Let's begin with the surface our binder covers: a largely hydrophobic patch of strands, bordered by helices and by the loop at the start of the chain. It belongs to a LysR family substrate-binding domain-containing protein from Actinomycetes, and the binder is a nanobody of 113 residues.

Here is the target, possibly one domain of the full protein: MDLVIRTGWTAHNITELLAGRLDAAFVRPPLDDAGLEFRHIAREELLVAVPADHPLARERRLTRGRIAAEPVILWPRENAPGMHDLISRQLWPDGGPRIVREEPDDEQLLLSVAAGTGIAPVPEGRARALRIPGVRLKRVTAPMPTVDLALAHPSANAAPALGGLLSLVDALAGP

And here is the starting nanobody: DVQLQASGGGSVQAGGSLRLSCVASQNISSFVAMGWYRQVPGSQRERVALIVAGVPLYAGSVEGRFTISRDNAKNSIYLQMNNLKPEDSAVYYCRAFVRRDYWGQGTQVTVSS

Folding the sequences together gives this model.
Amino acid sequence: MDLVIRTGWTAHNITELLAGRLDAAFVRPPLDDAGLEFRHIAREELLVAVPADHPLARERRLTRGRIAAEPVILWPRENAPGMHDLISRQLWPDGGPRIVREEPDDEQLLLSVAAGTGIAPVPEGRARALRIPGVRLKRVTAPMPTVDLALAHPSANAAPALGGLLSLVDALAGP
Amino acid sequence: DVQLQASGGGSVQAGGSLRLSCVASQNISSFVAMGWYRQVPGSQRERVALIVAGVPLYAGSVEGRFTISRDNAKNSIYLQMNNLKPEDSAVYYCRAFVRRDYWGQGTQVTVSS
Repeated sequence: MDLVIRTGWTAHNITELLAGRLDAAFVRPPLDDAGLEFRHIAREELLVAVPADHPLARERRLTRGRIAAEPVILWPRENAPGMHDLISRQLWPDGGPRIVREEPDDEQLLLSVAAGTGIAPVPEGRARALRIPGVRLKRVTAPMPTVDLALAHPSANAAPALGGLLSLVDALAGP
Repeated sequence: DVQLQASGGGSVQAGGSLRLSCVASQNISSFVAMGWYRQVPGSQRERVALIVAGVPLYAGSVEGRFTISRDNAKNSIYLQMNNLKPEDSAVYYCRAFVRRDYWGQGTQVTVSS
């Protein structure tokens, strides 16, 4: 029996899971866990993408003070409110980011960085896989910012085929 | 429903590199998970590298040496294997999860000391 699974944004997928229209969804914690079970998939370091010709591209690591001075491109908050707020607290603890553009597509987001619109936080694995020309990826000074990825499914009435998906992700959930 | 064709295996000396390819019969942009497993005779199939919801994950034994990637325009996933060791010798299978599991036919990788 085939699963009904979604890889889209967290807020919509939680609604669909609780309504019984999805069997599983990928989410970015934190989020309310009522009625759901979560399986940790990955913790990723959060990098800051800067234009390659920007002075920040020459820094070994970026301080939060340097990051705060820059215009920011982020994903729309409504797509994953918990992740959005977590990123904001980790990178802009003293007043939040100065958001100048919202991009729901991470490739377009990085292209906007390359064009000089602003800087953007991105999970390390995704950013390196995209390899957008004109972007440099910078680490942030301690404490290291991170985001998580999880698989969510209903606590009750888990679909029978869910076991295959869980087995696929479990052995690579490393230390 | 989904067919996966693996290729790129072969023989190489230790320290060498190989690039595996897996071509899917349909658009991979909708795939939930995709990646590579390997198996030596007499052992269980082990996970090597996966892309799960866009996030690459690696087995500890290959991290830093192997890189998984995808090209949506070519409906392909790749495994770049660098600094190969004799213990990497195996049949490598690609796997995809869309709404259920799909497996490729496998491609042999042999690494000589």

Every structure and binding effect you will meet is computed rather than measured. Residues are numbered sequentially along each chain, not by an antibody scheme. Substitutions are always in the binder, and each trial is built on, and compared with, the best design so far.

Trial 1 pairs P56K in CDR2 with F97V in CDR3, and the predicted interaction is weaker than at the start. Beforehand, the proline rests against target G125 and the phenylalanine against target L3, I5 and L165. The variant cannot be placed reliably. Valine may be too small for that hydrophobic cluster, but this trial cannot separate the two changes.

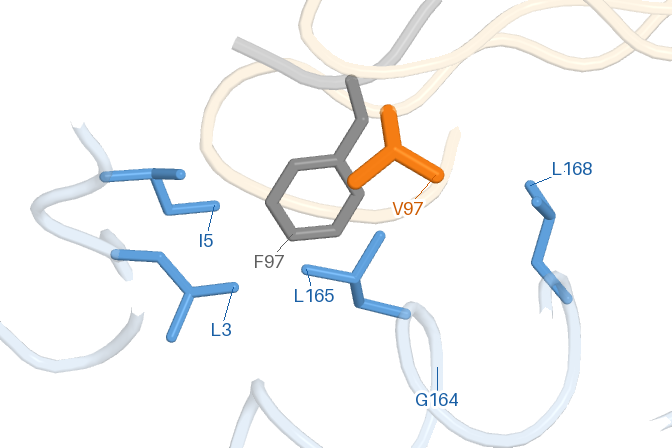
F97V near target L3, I5 and L165, with the old side chain gray, the new one orange and target residues blue. Throughout, dashed lines are the polar contacts of just the one model drawn; the description keeps to bonds found in a majority of the models.

Trial 2 is R95S in CDR3, and computed affinity turns out about unchanged. Arginine lies against target L168, whereas serine finds no lasting partner. Binder A33 also loses target L168, and binder V52 loses target I41, so these contacts seem dispensable here. We keep arginine.

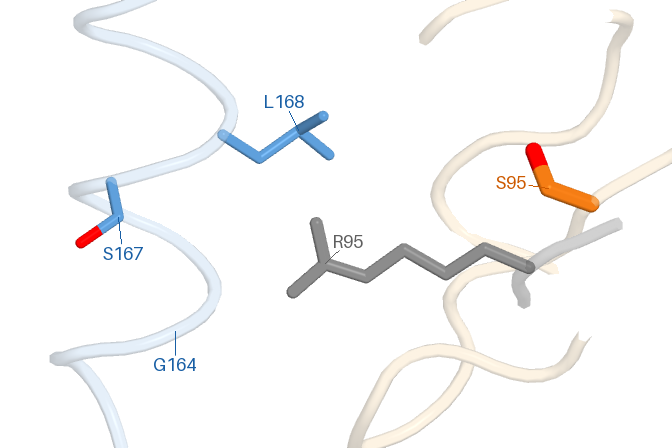
R95S beside target G164, S167 and L168.

Trial 3, Y58F in CDR2, leaves an equally good predicted binder. Neither ring steadily touches the target, which may be why removing the hydroxyl matters so little. Tyrosine stays.

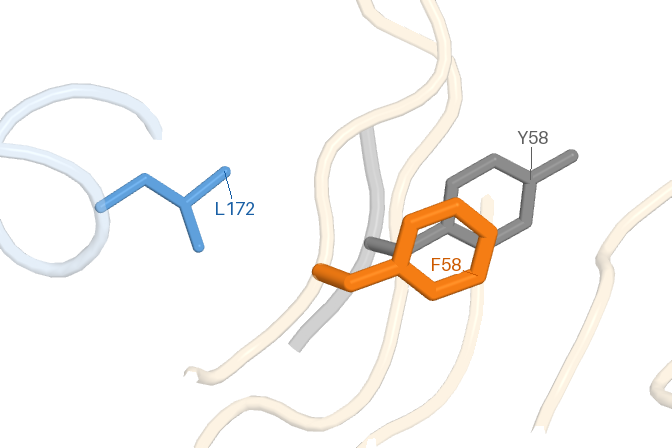
Y58F with target L172.

Trial 4 combines L50A and A53V in CDR2, and binding is expected to be tighter. Leucine reached target L168 and L172, while alanine only grazes L168. At position 53, valine keeps target F26 and adds T7 and L149, plausibly filling out the hydrophobic contact with the strands.

Elsewhere, binder R95 gains hydrogen bonds to target S167 and the G164 backbone, binder F97 meets that same glycine, and binder R70 no longer sits near the like charge of target R126. Neither substitution can claim the credit alone, and we carry both forward.

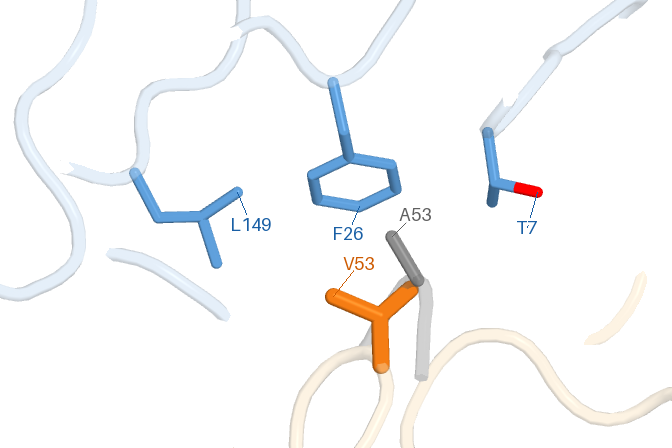
A53V among target T7, F26 and L149.

Trial 5 takes P56K by itself, and the model says it strengthens the interface. In this design neither proline nor lysine holds a steady target contact, so the contacts don't explain the gain. We keep lysine, and our suspicion about trial 1 shifts toward F97V.

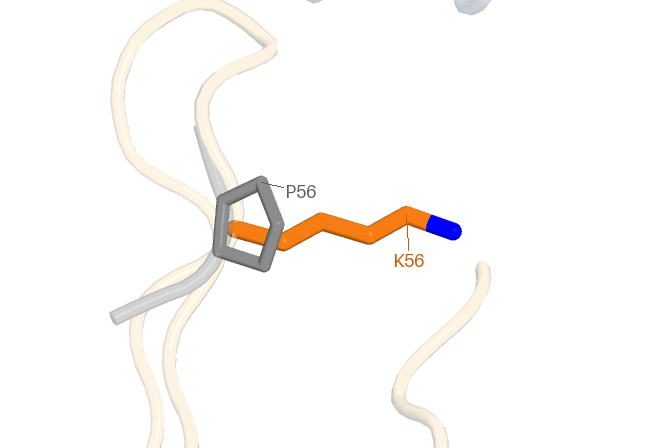
P56K, with no target residue close enough to draw.

In trial 6, you put in A50M and V55Y in CDR2 with D101N in CDR3, and predicted affinity falls sharply. The valine had sat against target E44 and L149, while the alanine brushed target L168 and the aspartate target G164. No dependable arrangement emerges afterward. Two larger side chains could crowd the interface, though we cannot single out a cause, and all three changes are dropped.

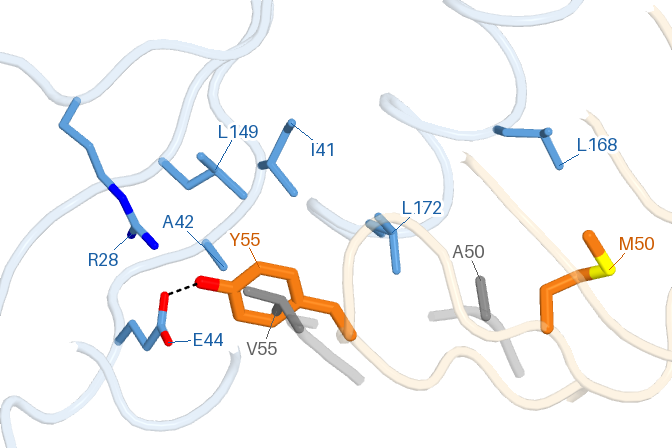
V55Y and A50M with target residues including E44, L149 and L168.

Trial 7 is F97Y, which makes the modelled interaction weaker than in the best design so far. Both rings contact target L3, I5, G164 and L165. Perhaps the added hydroxyl is awkward while the ring occupies this nonpolar spot, but the contacts themselves show no difference. Phenylalanine stays.

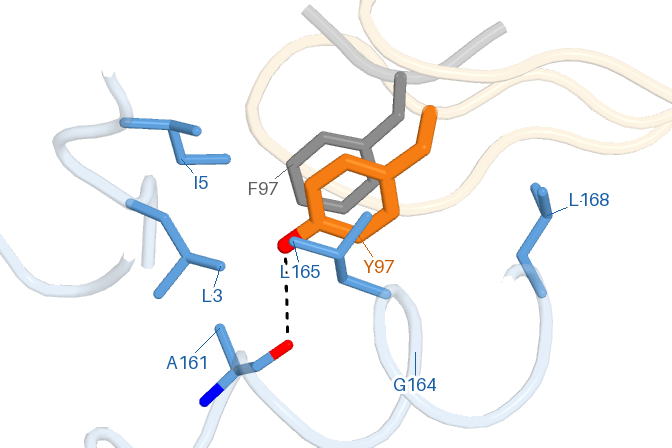
F97Y amid target L3, I5, G164 and L165.

After G35T in CDR1, our trial 8, computed affinity turns out far lower. Glycine just skims target L168, and with threonine the binder finds no convincing placement. There may be no room for a branched side chain, either against the target or within the nanobody, so glycine remains.

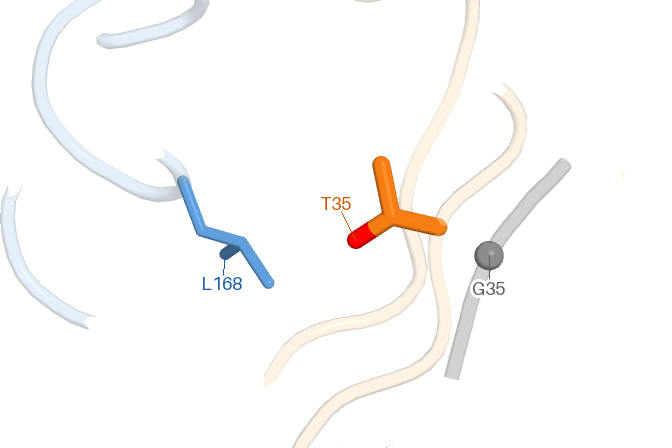
G35T next to target L168.

Trial 9, V53P in CDR2, leaves a much weaker predicted binder. Valine was nestled against target T7 and F26, and the proline version cannot be positioned with confidence. Since both alanine and valine allow a complex, I would suspect proline's constraint on the loop backbone. We retain valine.

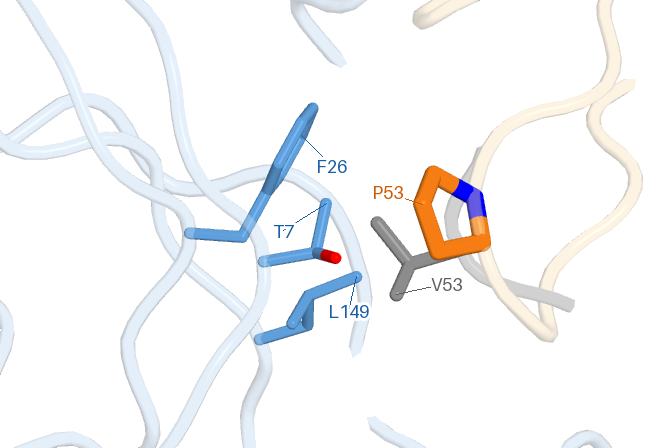
V53P with target T7, F26 and L149.

Trial 10 brings together G54L in CDR2 with R95S and F97L in CDR3, and binding is expected to be far looser. The glycine lightly touched target G125, the arginine hydrogen-bonded to target G164 and S167, and the phenylalanine bridged target L3 and I5 to the helix at G164 and L165. The new arrangement is uncertain. R95S was harmless earlier, but arginine now has hydrogen bonds to lose, and either leucine could also contribute. None is kept.

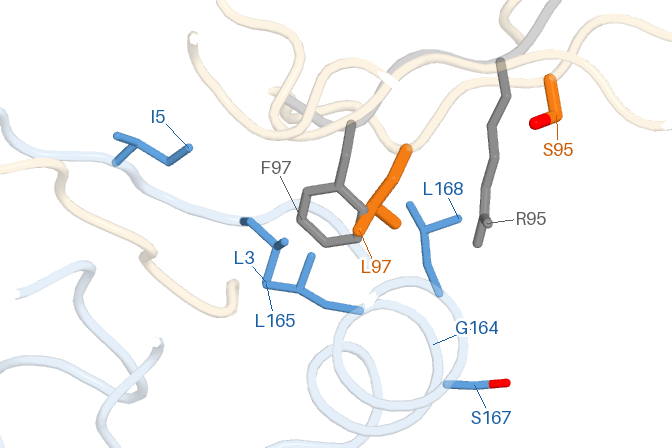
F97L and R95S near target L3, I5, G164 and S167.

Trial 11 is V98G in CDR3, and the model says the interface strengthens. Both residues merely graze target I5, so direct contacts offer no explanation. Glycine might let the loop adopt a shape that a side chain hinders. It goes forward.

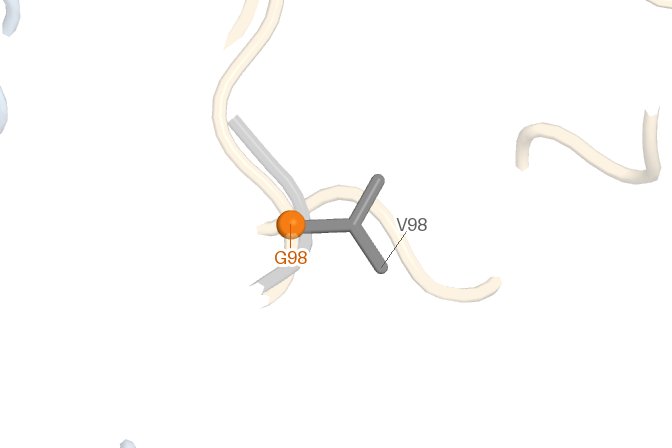
V98G, with no target residue within drawing distance.

When you put in V32P, V53D and F97Y for trial 12, one in each CDR, predicted affinity drops steeply. Both valines lay against target T7 and F26, and the phenylalanine against target L3, I5, A161, G164 and L165. No trustworthy complex results. A constrained backbone or a charge facing an aromatic ring could each be costly, but the effects are entangled, and we discard the set.

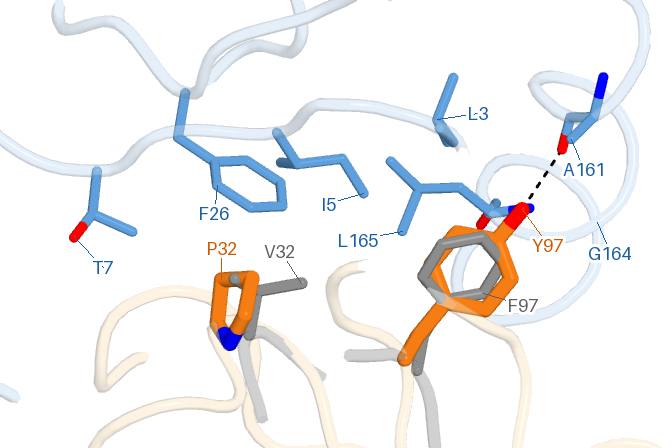
F97Y and V32P with target residues including I5, T7, F26 and L165.

Trial 13 tries F97Y alone, now beside binder G98, and the predicted interaction is again weaker. Tyrosine keeps most of the ring's partners but loses target A161. Binder Y37, in the framework, gains a hydrogen bond to the backbone of target S167, apparently without making up the difference. The best design so far stands.

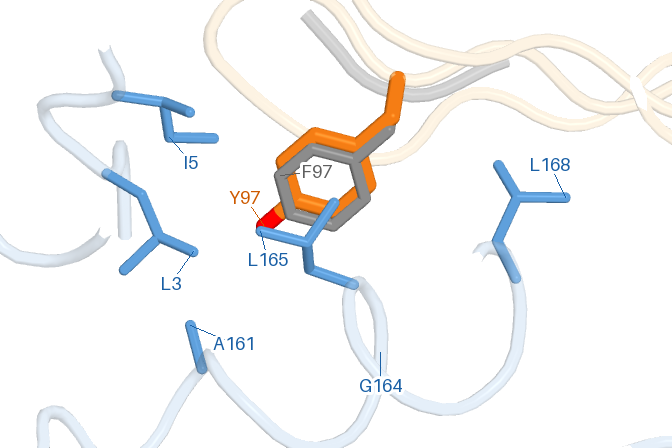
F97Y beside target L3, I5, A161 and L165.

Trial 14 combines G54S, R95L and F97Y, and computed affinity turns out higher. Serine settles against target G125, which glycine only brushed. Leucine gives up the arginine's hydrogen bonds and holds no steady contact. Tyrosine leaves target L3, I5 and A161 and lies along the helix at G164, L165 and L168.

Meanwhile, binder R47 in the framework trades hydrogen bonds to the backbones of target L168 and D170 for one to S167, and gains contact with A171. Binder A33 loses target L168. Removing the arginine at 95 may let tyrosine sit differently, but no variant isolates that idea. All three go forward together.

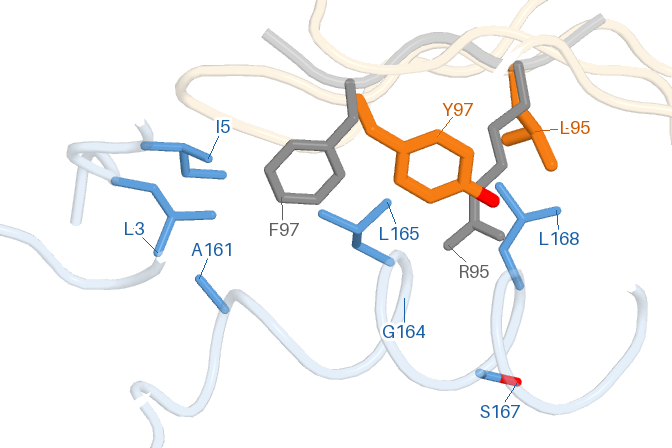
F97Y and R95L with target residues including G164, L165, S167 and L168.

Trial 15, L57P with A59T in CDR2, leaves a far weaker binder in the prediction. Leucine had leaned on target L172, which the alanine just reached, and the variant has no reliable fit. Proline might both remove that hydrophobic contact and distort the backbone, although threonine may share the blame. We keep neither.

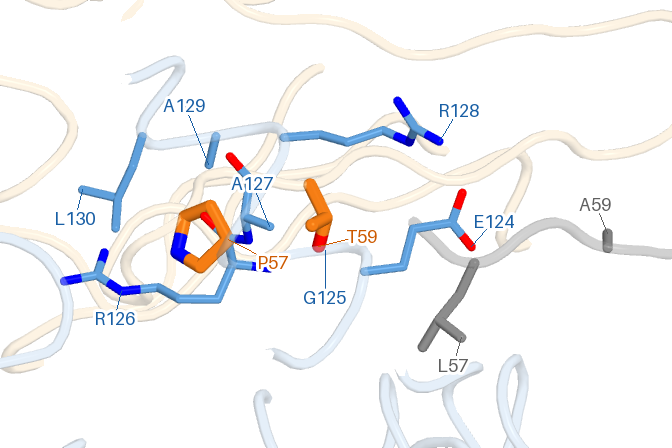
L57P and A59T laid onto the earlier design's pose, with target E124 through L130.

Trial 16 is G98S, and binding is expected to be far looser. Glycine grazes target L3 and I5, and serine only I5. Binder R100 also loses its salt bridge to target D2, and binder V55 its contact with target A42. Glycine has now outperformed both valine and serine, suggesting that this loop benefits from its backbone freedom or small size. It stays.

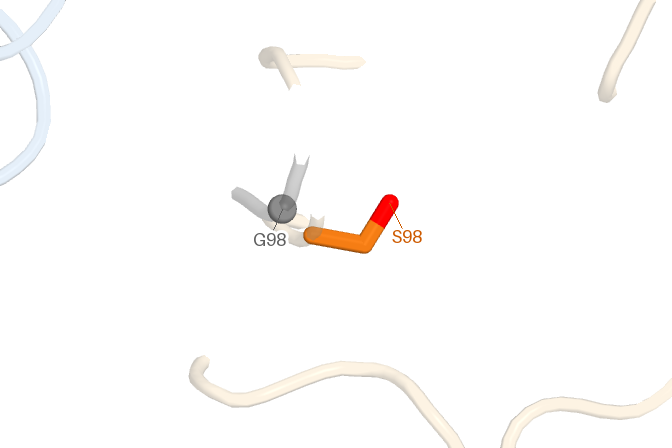
G98S, with no target residue near enough to show.

In trial 17, you put Y58V into CDR2, and predicted affinity roughly holds. Either side chain only brushes target L172, and binder V55 loses target A42 at no evident cost. As with phenylalanine earlier, this peripheral position seems tolerant. We retain tyrosine.

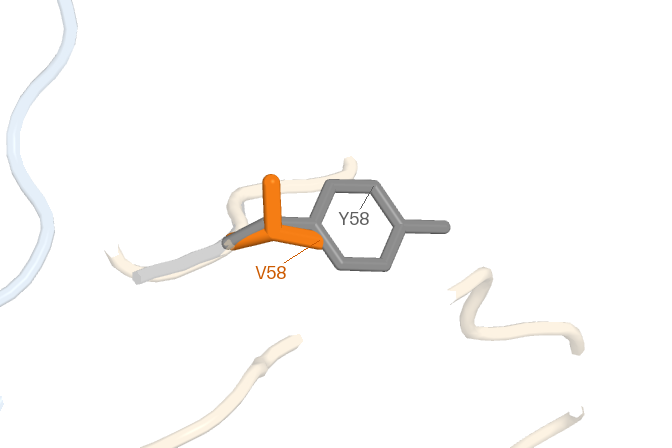
Y58V, with no target residue in drawing range.

The overall best, then, comes from trial 14. It carries L50A, A53V, G54S, P56K, R95L, F97Y and V98G, has a confidently modelled interface, and is predicted to bind far better than the start.

Here is its sequence: DVQLQASGGGSVQAGGSLRLSCVASQNISSFVAMGWYRQVPGSQRERVAAIVVSVKLYAGSVEGRFTISRDNAKNSIYLQMNNLKPEDSAVYYCLAYGRRDYWGQGTQVTVSS

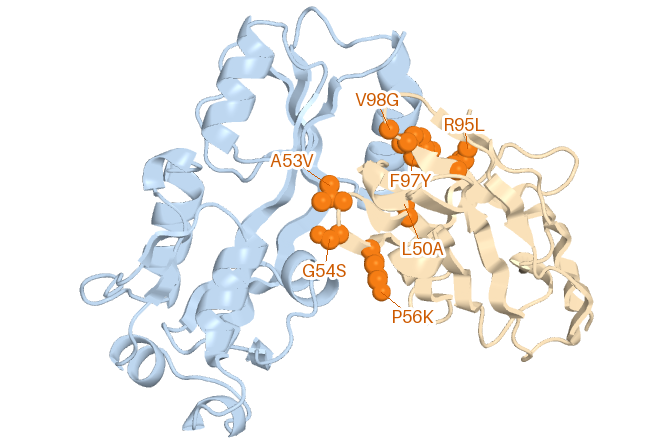
The whole final complex, with the target pale blue, the binder pale orange and side chains that differ from the start as orange spheres.

So what does this target want? On its strands, the predictions favor compact hydrophobic side chains: binder V32, V52 and V53 around target F26, and binder V55 against target A42, E44 and L149. Along the helix from target G164 to L172, they favor aromatic rings at binder 37 and 97, leucine at 57, and arginine at 47 to hydrogen-bond with target S167. At the start of the target chain, D2 pairs with the positive charges of binder R99 and R100, and the R99 backbone hydrogen-bonds to that of target L3.

The predictions also favor lysine at binder 56 and glycine at 98, though neither makes much contact. Other preferences come as packages: binder A50 with V53, and Y97 with S54 and L95, without which phenylalanine fares better at 97. They argue against proline at 53, threonine at 35 and a side chain at 98. Less certainly, because these changes came in groups, they discourage proline at 32 or 57, a negative charge at 53, bulk at 50, 54 or 55, and losing the ring at 97.